# Fitting a nanobody to an actinomycete glycosyltransferase

The surface this nanobody covers, on a glycosyltransferase from Actinomycetes, combines a short strand with neighbouring loops and helices. It presents hydrophobic side chains alongside arginines and acidic residues.

Target sequence: MAGASVVIVPSRAGTFGLVALEAMAAGTPVVAYDVGNLPHLIADGGFNVPHRSRPDSLWRAAQRLLADPISYAAASRAAYHRSRDYWPALVANQLLKVVS

Starting nanobody: QVQLQESGGGLVQAGGSLRLSCAVSGSSISTLDMGWYRQAPGKQREFVASIITTGHTDYRDSVKGRFTISRDNAKNTVYLQMNSLKPEDTAVYYCNAEDFSLGRRPRLILYWGQGTQVTVSS

Folding the sequences together gives this model.
């Protein structure tokens, strides 16, 4: 996969954002802390890191995933499929934020 | 399954030395990122030192030059050599292991020991 990448979501408050959803829809795995709704949103489409882990743990998780083609491919496929599960609900939620 | 047992804590005079040990069972430390944390009463647990699978080490600034983390893969044990101890080093010291479980569902699994008390008197 040319240009293989991951998205790191460094929020400890559980903020996910539309950018991360769009990355998953493109098959880009997400690496994030296991806080709030992030584990549910990411599911198998990335790497959920315990929030009490060391500050560099997100970076180490991203490096490990990028270095393992089998795990990366599985996470990429799962991210794509997961994004399709929540797209309508996420779009509705974002529209409510904009109009409120 | 993975268990960590700390030992070597105790009471020591300021300026003295202690060597903490963390014996690991249930997995080889060669595949784990190992570390030491500490927690003083009423304070948050804070990072002290780490040694990752490649052998790279990292230290909290306040202990650099005084503390040394090392490992012995044959004994499956991680050590923290603590020199020039200060009263502010007084805490319960915890061994920590981070297991990067890759495959179809990547996970970072944390393991903690029960802790060993280090008390530094002035």
């Amino acid at each position: 996969m040319a240009g293989a990448s991951v998205v790191i979501v460094p929020s400890r408050a559980g903020t996910f954002g539309l950018v991360a959803l769009e990355a998953m829809a493109a098959g880009t795995p997400v690496v994030a802390y296991d806080v709030g709704n992030l584990p549910h949103l990411i599911a198998d489409g990335g790497f959920n890191v315990p929030h009490r882990s060391r500050p560099d743990s997100l970076w180490r998780a991203a490096q490990r995933l990028l270095a393992d083609p089998i795990s990366y491919a599985a996470a990429s496929r799962a991210a794509y499929h997961r994004s399709r599960d929540y797209w309508p609900a996420l779009v509705a939620n974002q529209l409510l934020k904009v109009v409120s | 399954q993975v268990q960590l047992q700390e030992s070597g804590g105790g009471l020591v005079q300021a300026g003295g030395s202690l060597r903490l040990s963390c014996a690991v069972s249930g997995s080889s430390i060669s595949t784990l990122d190992m570390g030491w944390y500490r927690q003083a009463p009423g304070k948050q647990r804070e990072f002290v030192a780490s040694i990752i699978t490649t052998g790279h080490t990292d230290y909290r600034d306040s202990v650099k030059g005084r503390f040394t983390i090392s490992r012995d893969n044959a004994k499956n044990t991680v050590y923290l050599q603590m020199n020039s101890l200060k009263p502010e080093d007084t805490a319960v010291y915890y061994c920590n292991a981070e297991d990067f479980s890759l495959g179809r569902r990547p996970r970072l699994i944390l393991y903690w020991g029960q802790g060993t008390q280090v008390t530094v008197s002035s």

All structures and binding effects described here are computed, not measured. Each variant is compared with the parent, the best design so far. Residues are numbered sequentially along each chain, without an antibody numbering scheme.

## 1. G103Y

What happens when tyrosine replaces Gly103 in the binder's CDR3 loop?

Prediction: G103Y is deleterious. The parent's Gly103 backbone hydrogen-bonds to target Ser71. A bulky ring may disturb that arrangement, but the variant cannot be placed reliably on the target, so its contacts are unknown.

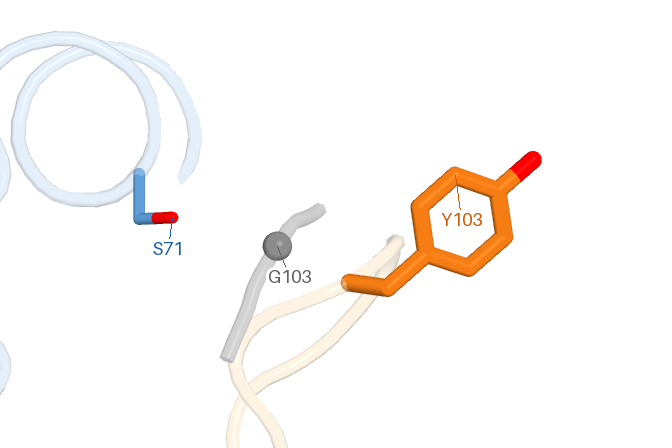
G103Y near target Ser71, with the old side chain gray, the new one orange and target residues blue. Here and below, any dashes link polar atoms that lie close in one sampled model; the text counts only contacts that most of the models share.

## 2. D33F/R105G/R107F

Can the binder trade three charged residues for phenylalanines and a glycine?

Prediction: D33F/R105G/R107F is far inferior by the score. It removes the charges behind salt bridges from binder Asp33 to target Arg60 and Arg64, and from binder Arg105 to target Asp44. Either loss could matter.

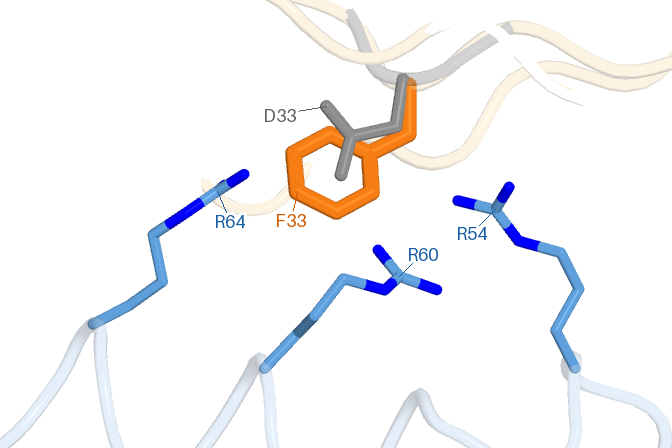
D33F with target Arg54, Arg60 and Arg64.

## 3. L102V

How does a smaller hydrophobic residue fare at binder position 102?

Prediction: L102V weakens predicted binding. Leu102 rests against target Phe47 and Arg64, and the shorter valine may not reach them as well.

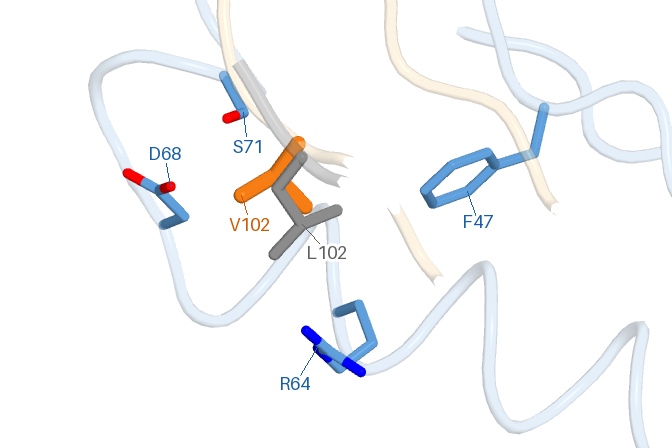
L102V with target Phe47, Arg64, Asp68 and Ser71.

## 4. D33Y/P106S/R107K

What if tyrosine enters CDR1 while serine and lysine enter CDR3?

Prediction: D33Y/P106S/R107K is strongly deleterious. Tyrosine cannot reproduce the salt bridges of binder Asp33, and serine lacks the ring that Pro106 lays against target Phe47. Their separate effects are unresolved.

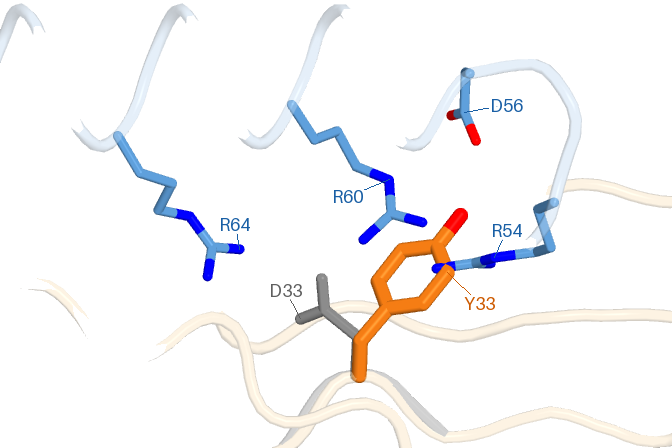
D33Y with target Arg54, Asp56, Arg60 and Arg64.

## 5. D33G

What follows from removing only the binder's Asp33 side chain?

Prediction: With D33G, modelled binding is much weaker. This substitution isolates the aspartate, suggesting that its negative charge beside target Arg60 and Arg64 helps anchor the parent.

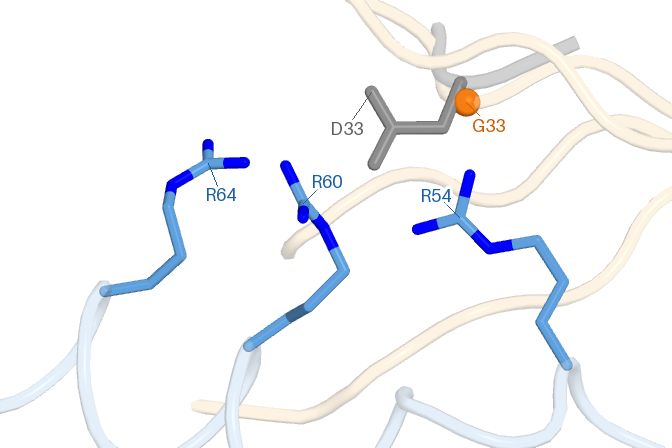
D33G with target Arg54, Arg60 and Arg64.

## 6. L108Q

Does a polar amide suit binder position 108?

Prediction: L108Q scores far below the parent. Leu108 sits against target Pro50, whose nonpolar ring offers glutamine no hydrogen-bonding partner. Lost hydrophobic packing is a likely cause.

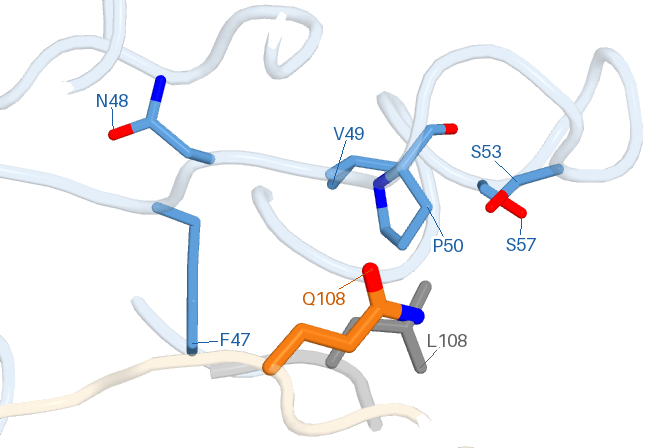
L108Q with target Phe47, Asn48, Val49 and Pro50.

## 7. G103A/R107N/L108I

How do alanine, asparagine and isoleucine work together in CDR3?

Prediction: G103A/R107N/L108I is markedly deleterious. Isoleucine branches nearer the backbone than leucine and may fit target Pro50 differently, while alanine could shift the backbone that bonds to target Ser71. The replaced Arg107 only grazes target Phe47, but no substitution can be singled out.

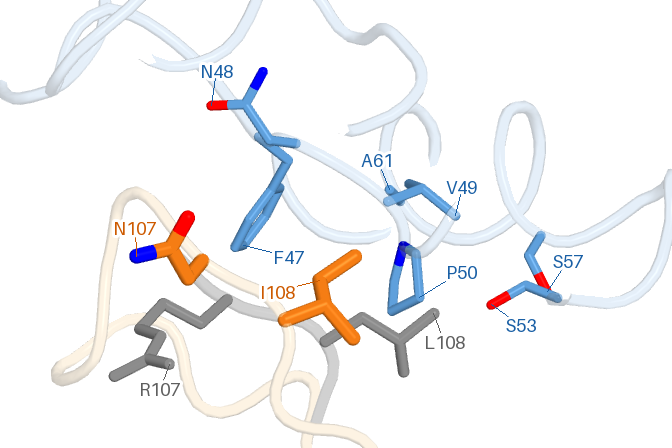
L108I and R107N with target Phe47, Asn48, Val49 and Pro50.

## 8. P106Y

Can an aromatic ring stand in for the binder's Pro106?

Prediction: P106Y is inferior by the score. Proline both contacts target Phe47 and restricts the loop's backbone. Tyrosine is larger and lifts that restraint, so either fit or loop shape may suffer.

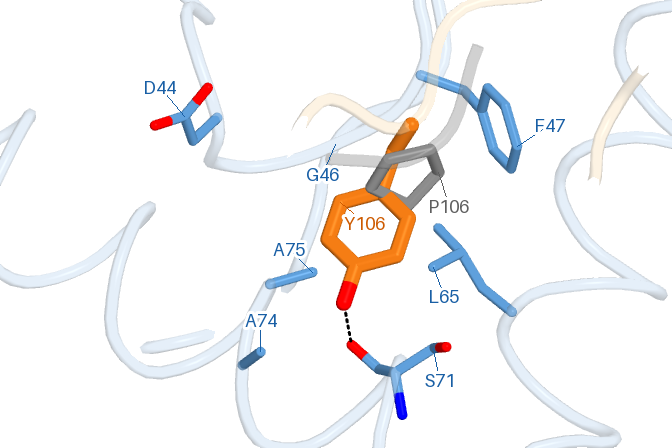
P106Y with target Asp44, Gly46, Phe47 and Leu65.

## 9. F100Q/G103Y/R105N

What do amides at binder positions 100 and 105 do alongside Tyr103?

Prediction: Computed binding is much weaker for F100Q/G103Y/R105N. The parent's Phe100 ring lies against target Phe47, Arg60, Ala61 and Arg64. This variant gives up that ring and the charge paired with target Asp44, and includes a substitution already unfavorable alone.

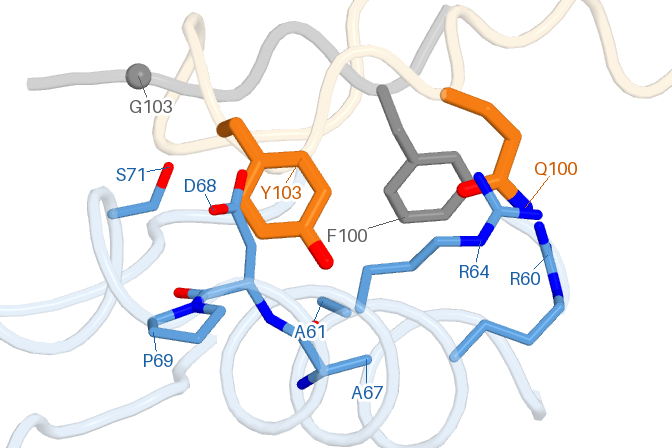
F100Q and G103Y with target Arg60, Ala61, Arg64 and Ser71.

## 10. F100Y/P106H/R107I

What if binder position 100 stays aromatic while positions 106 and 107 change?

Prediction: F100Y/P106H/R107I is strongly deleterious. Tyrosine preserves the ring of Phe100, whereas histidine replaces the proline touching target Phe47. With no dependable model of this complex, the cause remains open.

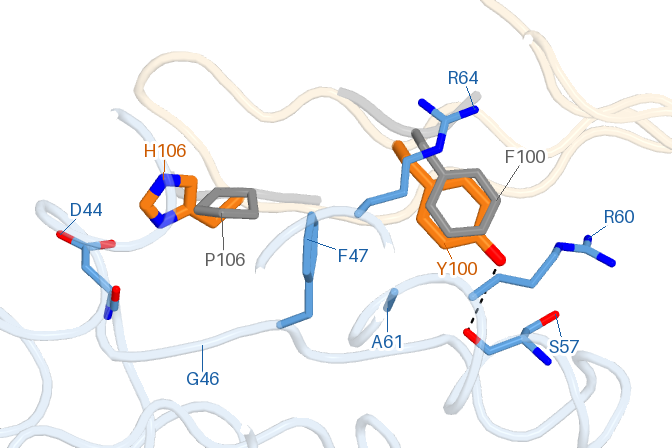
F100Y and P106H with target Asp44, Phe47, Ser57 and Arg60.

## 11. T53W/E98W/F100E

How does the binder respond to two tryptophans and a relocated glutamate?

Prediction: T53W/E98W/F100E is far inferior to the parent. Binder Glu98 forms salt bridges with target Arg54 and Arg60, which tryptophan cannot make. The Phe100 ring also disappears, and bulk arrives where Thr53 merely brushes target Arg64. Any of these could contribute.

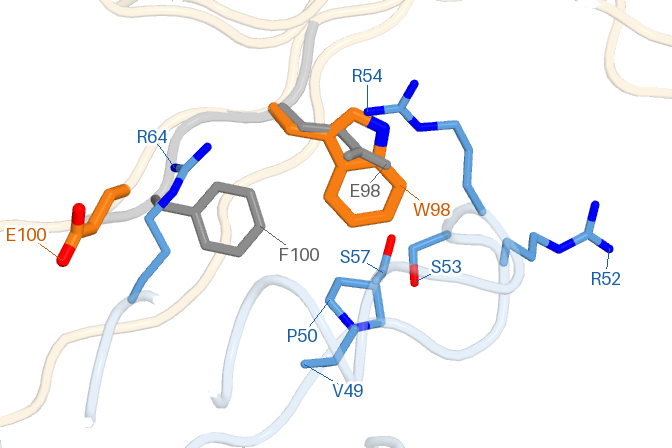
E98W and F100E with target Pro50, Arg54, Ser57 and Arg64.

## 12. M34F/F100M/R107Y

Can methionine serve at binder position 100, with aromatic rings added elsewhere?

Prediction: M34F/F100M/R107Y greatly weakens expected binding. Flexible methionine may cover target Phe47 and Ala61 less well than a flat ring. Binder Met34 and Arg107 have little contact with the target, though replacing them could affect the nanobody's own structure.

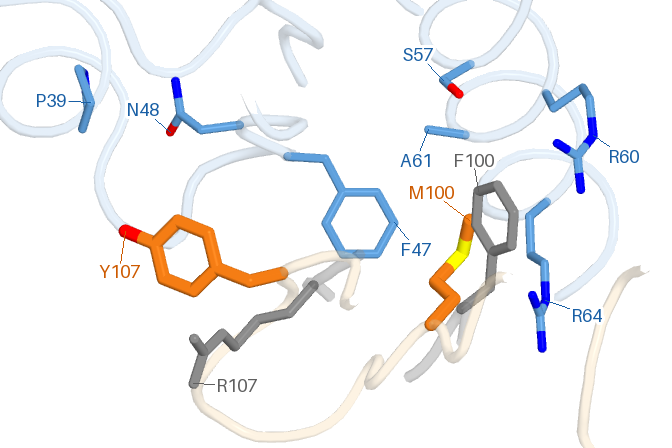
F100M and R107Y with target Phe47, Asn48, Arg60 and Arg64.

## 13. L102W

What does a large aromatic side chain do at binder position 102?

Prediction: L102W is beneficial, and this variant becomes the parent. Leucine contacts target Phe47 and Arg64; tryptophan keeps Phe47 and reaches Leu65 instead of Arg64. Together with the valine result, this suggests that the site rewards a broad hydrophobic surface.

Contacts change elsewhere in CDR3 too. Binder Pro106 and Leu108 gain backbone-to-backbone hydrogen bonds with target Asn48, and Pro106 settles against target Asp44. Meanwhile, binder Gly103 loses its bond to target Ser71, and binder Arg105 loses its packing and salt bridge with Asp44.

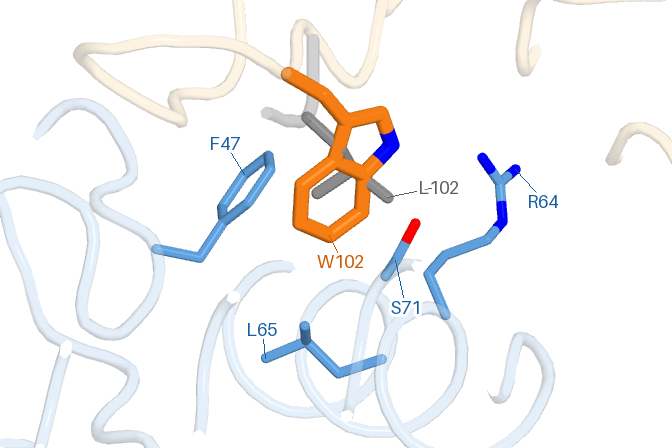
L102W with target Phe47, Arg64, Leu65 and Ser71.

## 14. F100P

With Trp102 in place, does proline suit binder position 100?

Prediction: F100P is severely deleterious. Proline probably cannot span target Phe47, Arg60, Ala61 and Arg64 as phenylalanine does, and it may also bend CDR3.

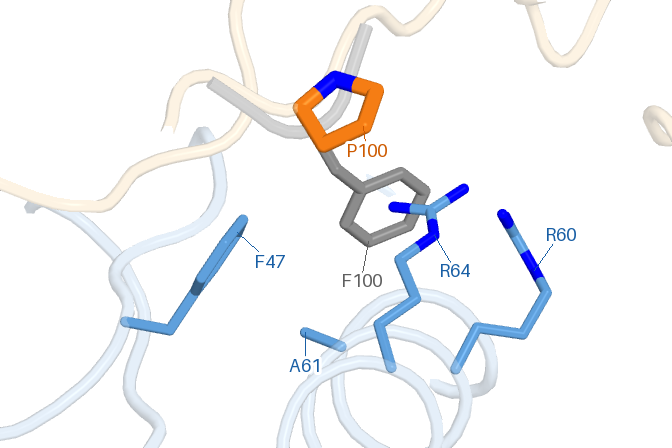
F100P with target Phe47, Arg60, Ala61 and Arg64.

## 15. F100Q

What about the more flexible glutamine at the same position?

Prediction: F100Q makes modelled binding much weaker. Glutamine lacks proline's backbone constraint, so the simplest explanation for both results is loss of the aromatic ring against target Phe47 and the adjacent helix.

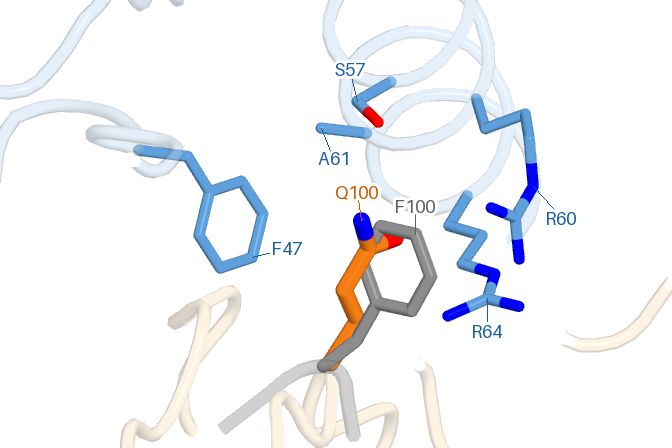
F100Q with target Phe47, Ser57, Arg60, Ala61 and Arg64.

## 16. S50K/F100Y/G103K

What happens when the binder gains two lysines and a hydroxyl on its position 100 ring?

Prediction: S50K/F100Y/G103K is far superior by the score, and all three substitutions join Trp102 in the new parent. Tyr100 retains phenylalanine's packing and adds a hydrogen bond to target Ser57. Where binder Ser50 only skims target Arg54, Lys50 forms a salt bridge with target Asp56, although it sits near Arg54's like charge. Binder Lys103 leans on target Ile70, whereas glycine has just a marginal contact with target Asp44.

Elsewhere, the binder's Thr31 backbone gains a hydrogen bond to target Arg64, while its Ile52 packs against target Arg60 and its Thr53 hydrogen-bonds to that arginine. Salt bridges from binder Asp33 to Arg64 and binder Glu98 to Arg60 are lost, as is binder Pro106's packing with target Phe47. The gain cannot be assigned to any one substitution.

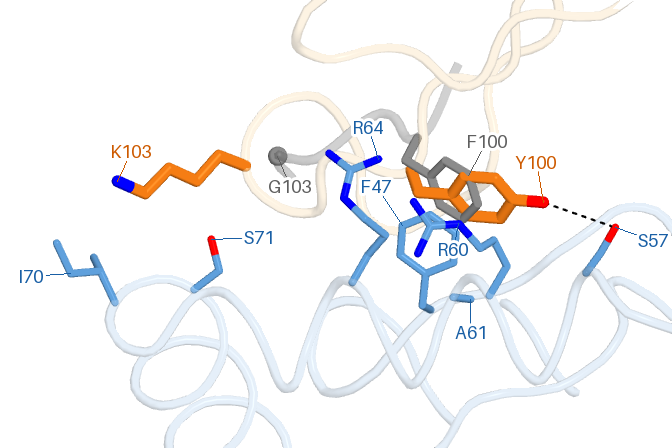
F100Y and G103K with target Phe47, Ser57, Arg60 and Ile70.

## 17. D33E/T53K/S101T

How do two conservative substitutions combine with another lysine in CDR2?

Prediction: D33E/T53K/S101T is strongly deleterious. Binder Asp33 and Thr53 both engage target Arg60. The longer glutamate may misalign the salt bridge, and lysine may repel the arginine. Binder Ser101 has little target contact, but an effect there cannot be excluded.

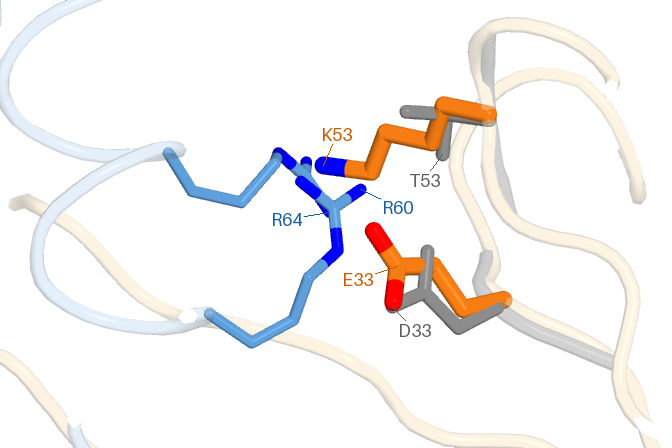
D33E and T53K with target Arg60 and Arg64.

## 18. R107Y

What does tyrosine alone do at binder position 107?

Prediction: R107Y is roughly neutral, and the parent keeps arginine. Arg107 lies against target Asn48. Tyrosine maintains that contact, adds packing with target Asp34 and Pro50, and hydrogen-bonds to Asp34. The extra contacts do not explain the unchanged outcome.

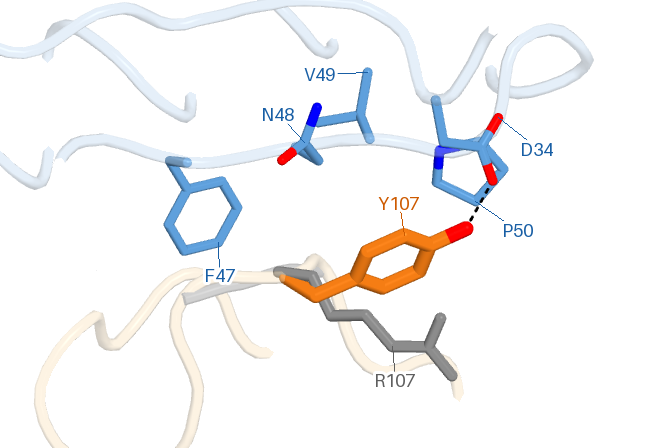
R107Y with target Asp34, Asn48 and Pro50.

## 19. D33S/P106L/L108P

What if the binder's Pro106 and Leu108 swap places while Asp33 becomes serine?

Prediction: Computed binding is far weaker with D33S/P106L/L108P. Serine cannot form the salt bridge to target Arg60. Leu108 covers target Phe47, Val49 and Pro50 and, like Pro106, pairs with the backbone of target Asn48. Proline at 108 has no amide hydrogen and may break that pairing, though its effect is not isolated.

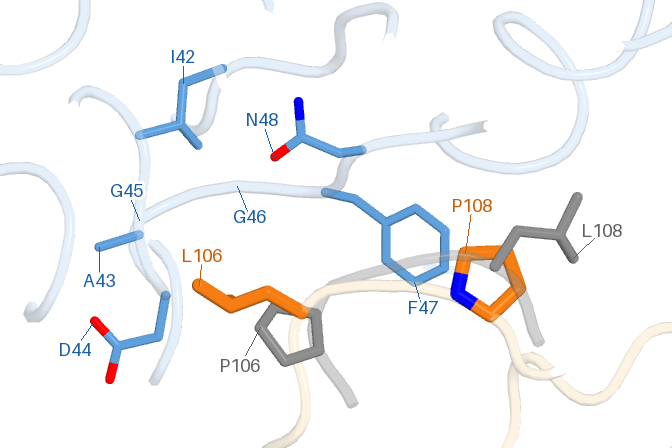
P106L and L108P with target Asp44, Gly46, Phe47 and Asn48.

## The resulting design

The best design is variant 16, which carries S50K/F100Y/L102W/G103K relative to the start. Its predicted binding is much stronger than the starting nanobody's, and its interface is modelled with confidence.

Final nanobody: QVQLQESGGGLVQAGGSLRLSCAVSGSSISTLDMGWYRQAPGKQREFVAKIITTGHTDYRDSVKGRFTISRDNAKNTVYLQMNSLKPEDTAVYYCNAEDYSWKRRPRLILYWGQGTQVTVSS

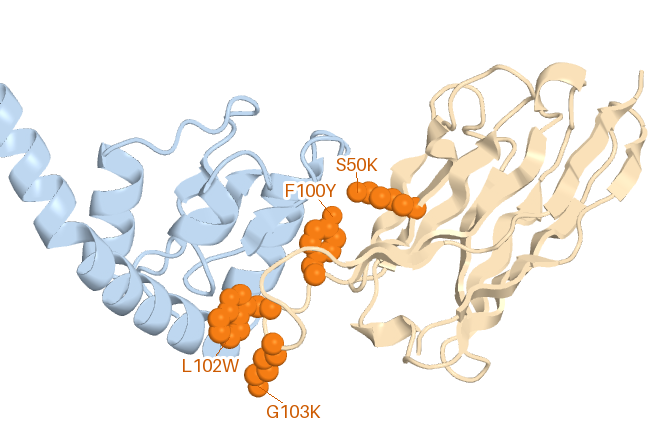
The final complex, with the target pale blue, the binder pale orange and side chains that differ from the start as orange spheres.

## What this target wants from a binder

The predictions favor aromatic residues at binder positions 100 and 102, both against target Phe47. Tyrosine at 100 also reaches target Ser57, although its advantage over phenylalanine is never tested alone. In the final model, Trp102 additionally contacts target Asp44, Leu65, Ser71, Ala74 and Ala75, and hydrogen-bonds to the backbone of Asp44 and Gly46.

Along the target's strand, they favor binder Pro106 and a hydrophobic Leu108, with backbones paired to target Asn48. Around target Arg60, they favor an acidic Asp33 on the binder, accompanied by Ile52 and Thr53. The binder's Tyr37, Phe47 and Asp58 meet target Arg54. Lysines at binder positions 50 and 103 are supported only as a set with Tyr100.

The substitutions to avoid, by these predictions, are those that strip the binder's charge at 33, remove the aromatic ring at 100, shrink 102 or make 108 polar. Tyrosine at 103 or 106 is also disfavored, at least in the starting design.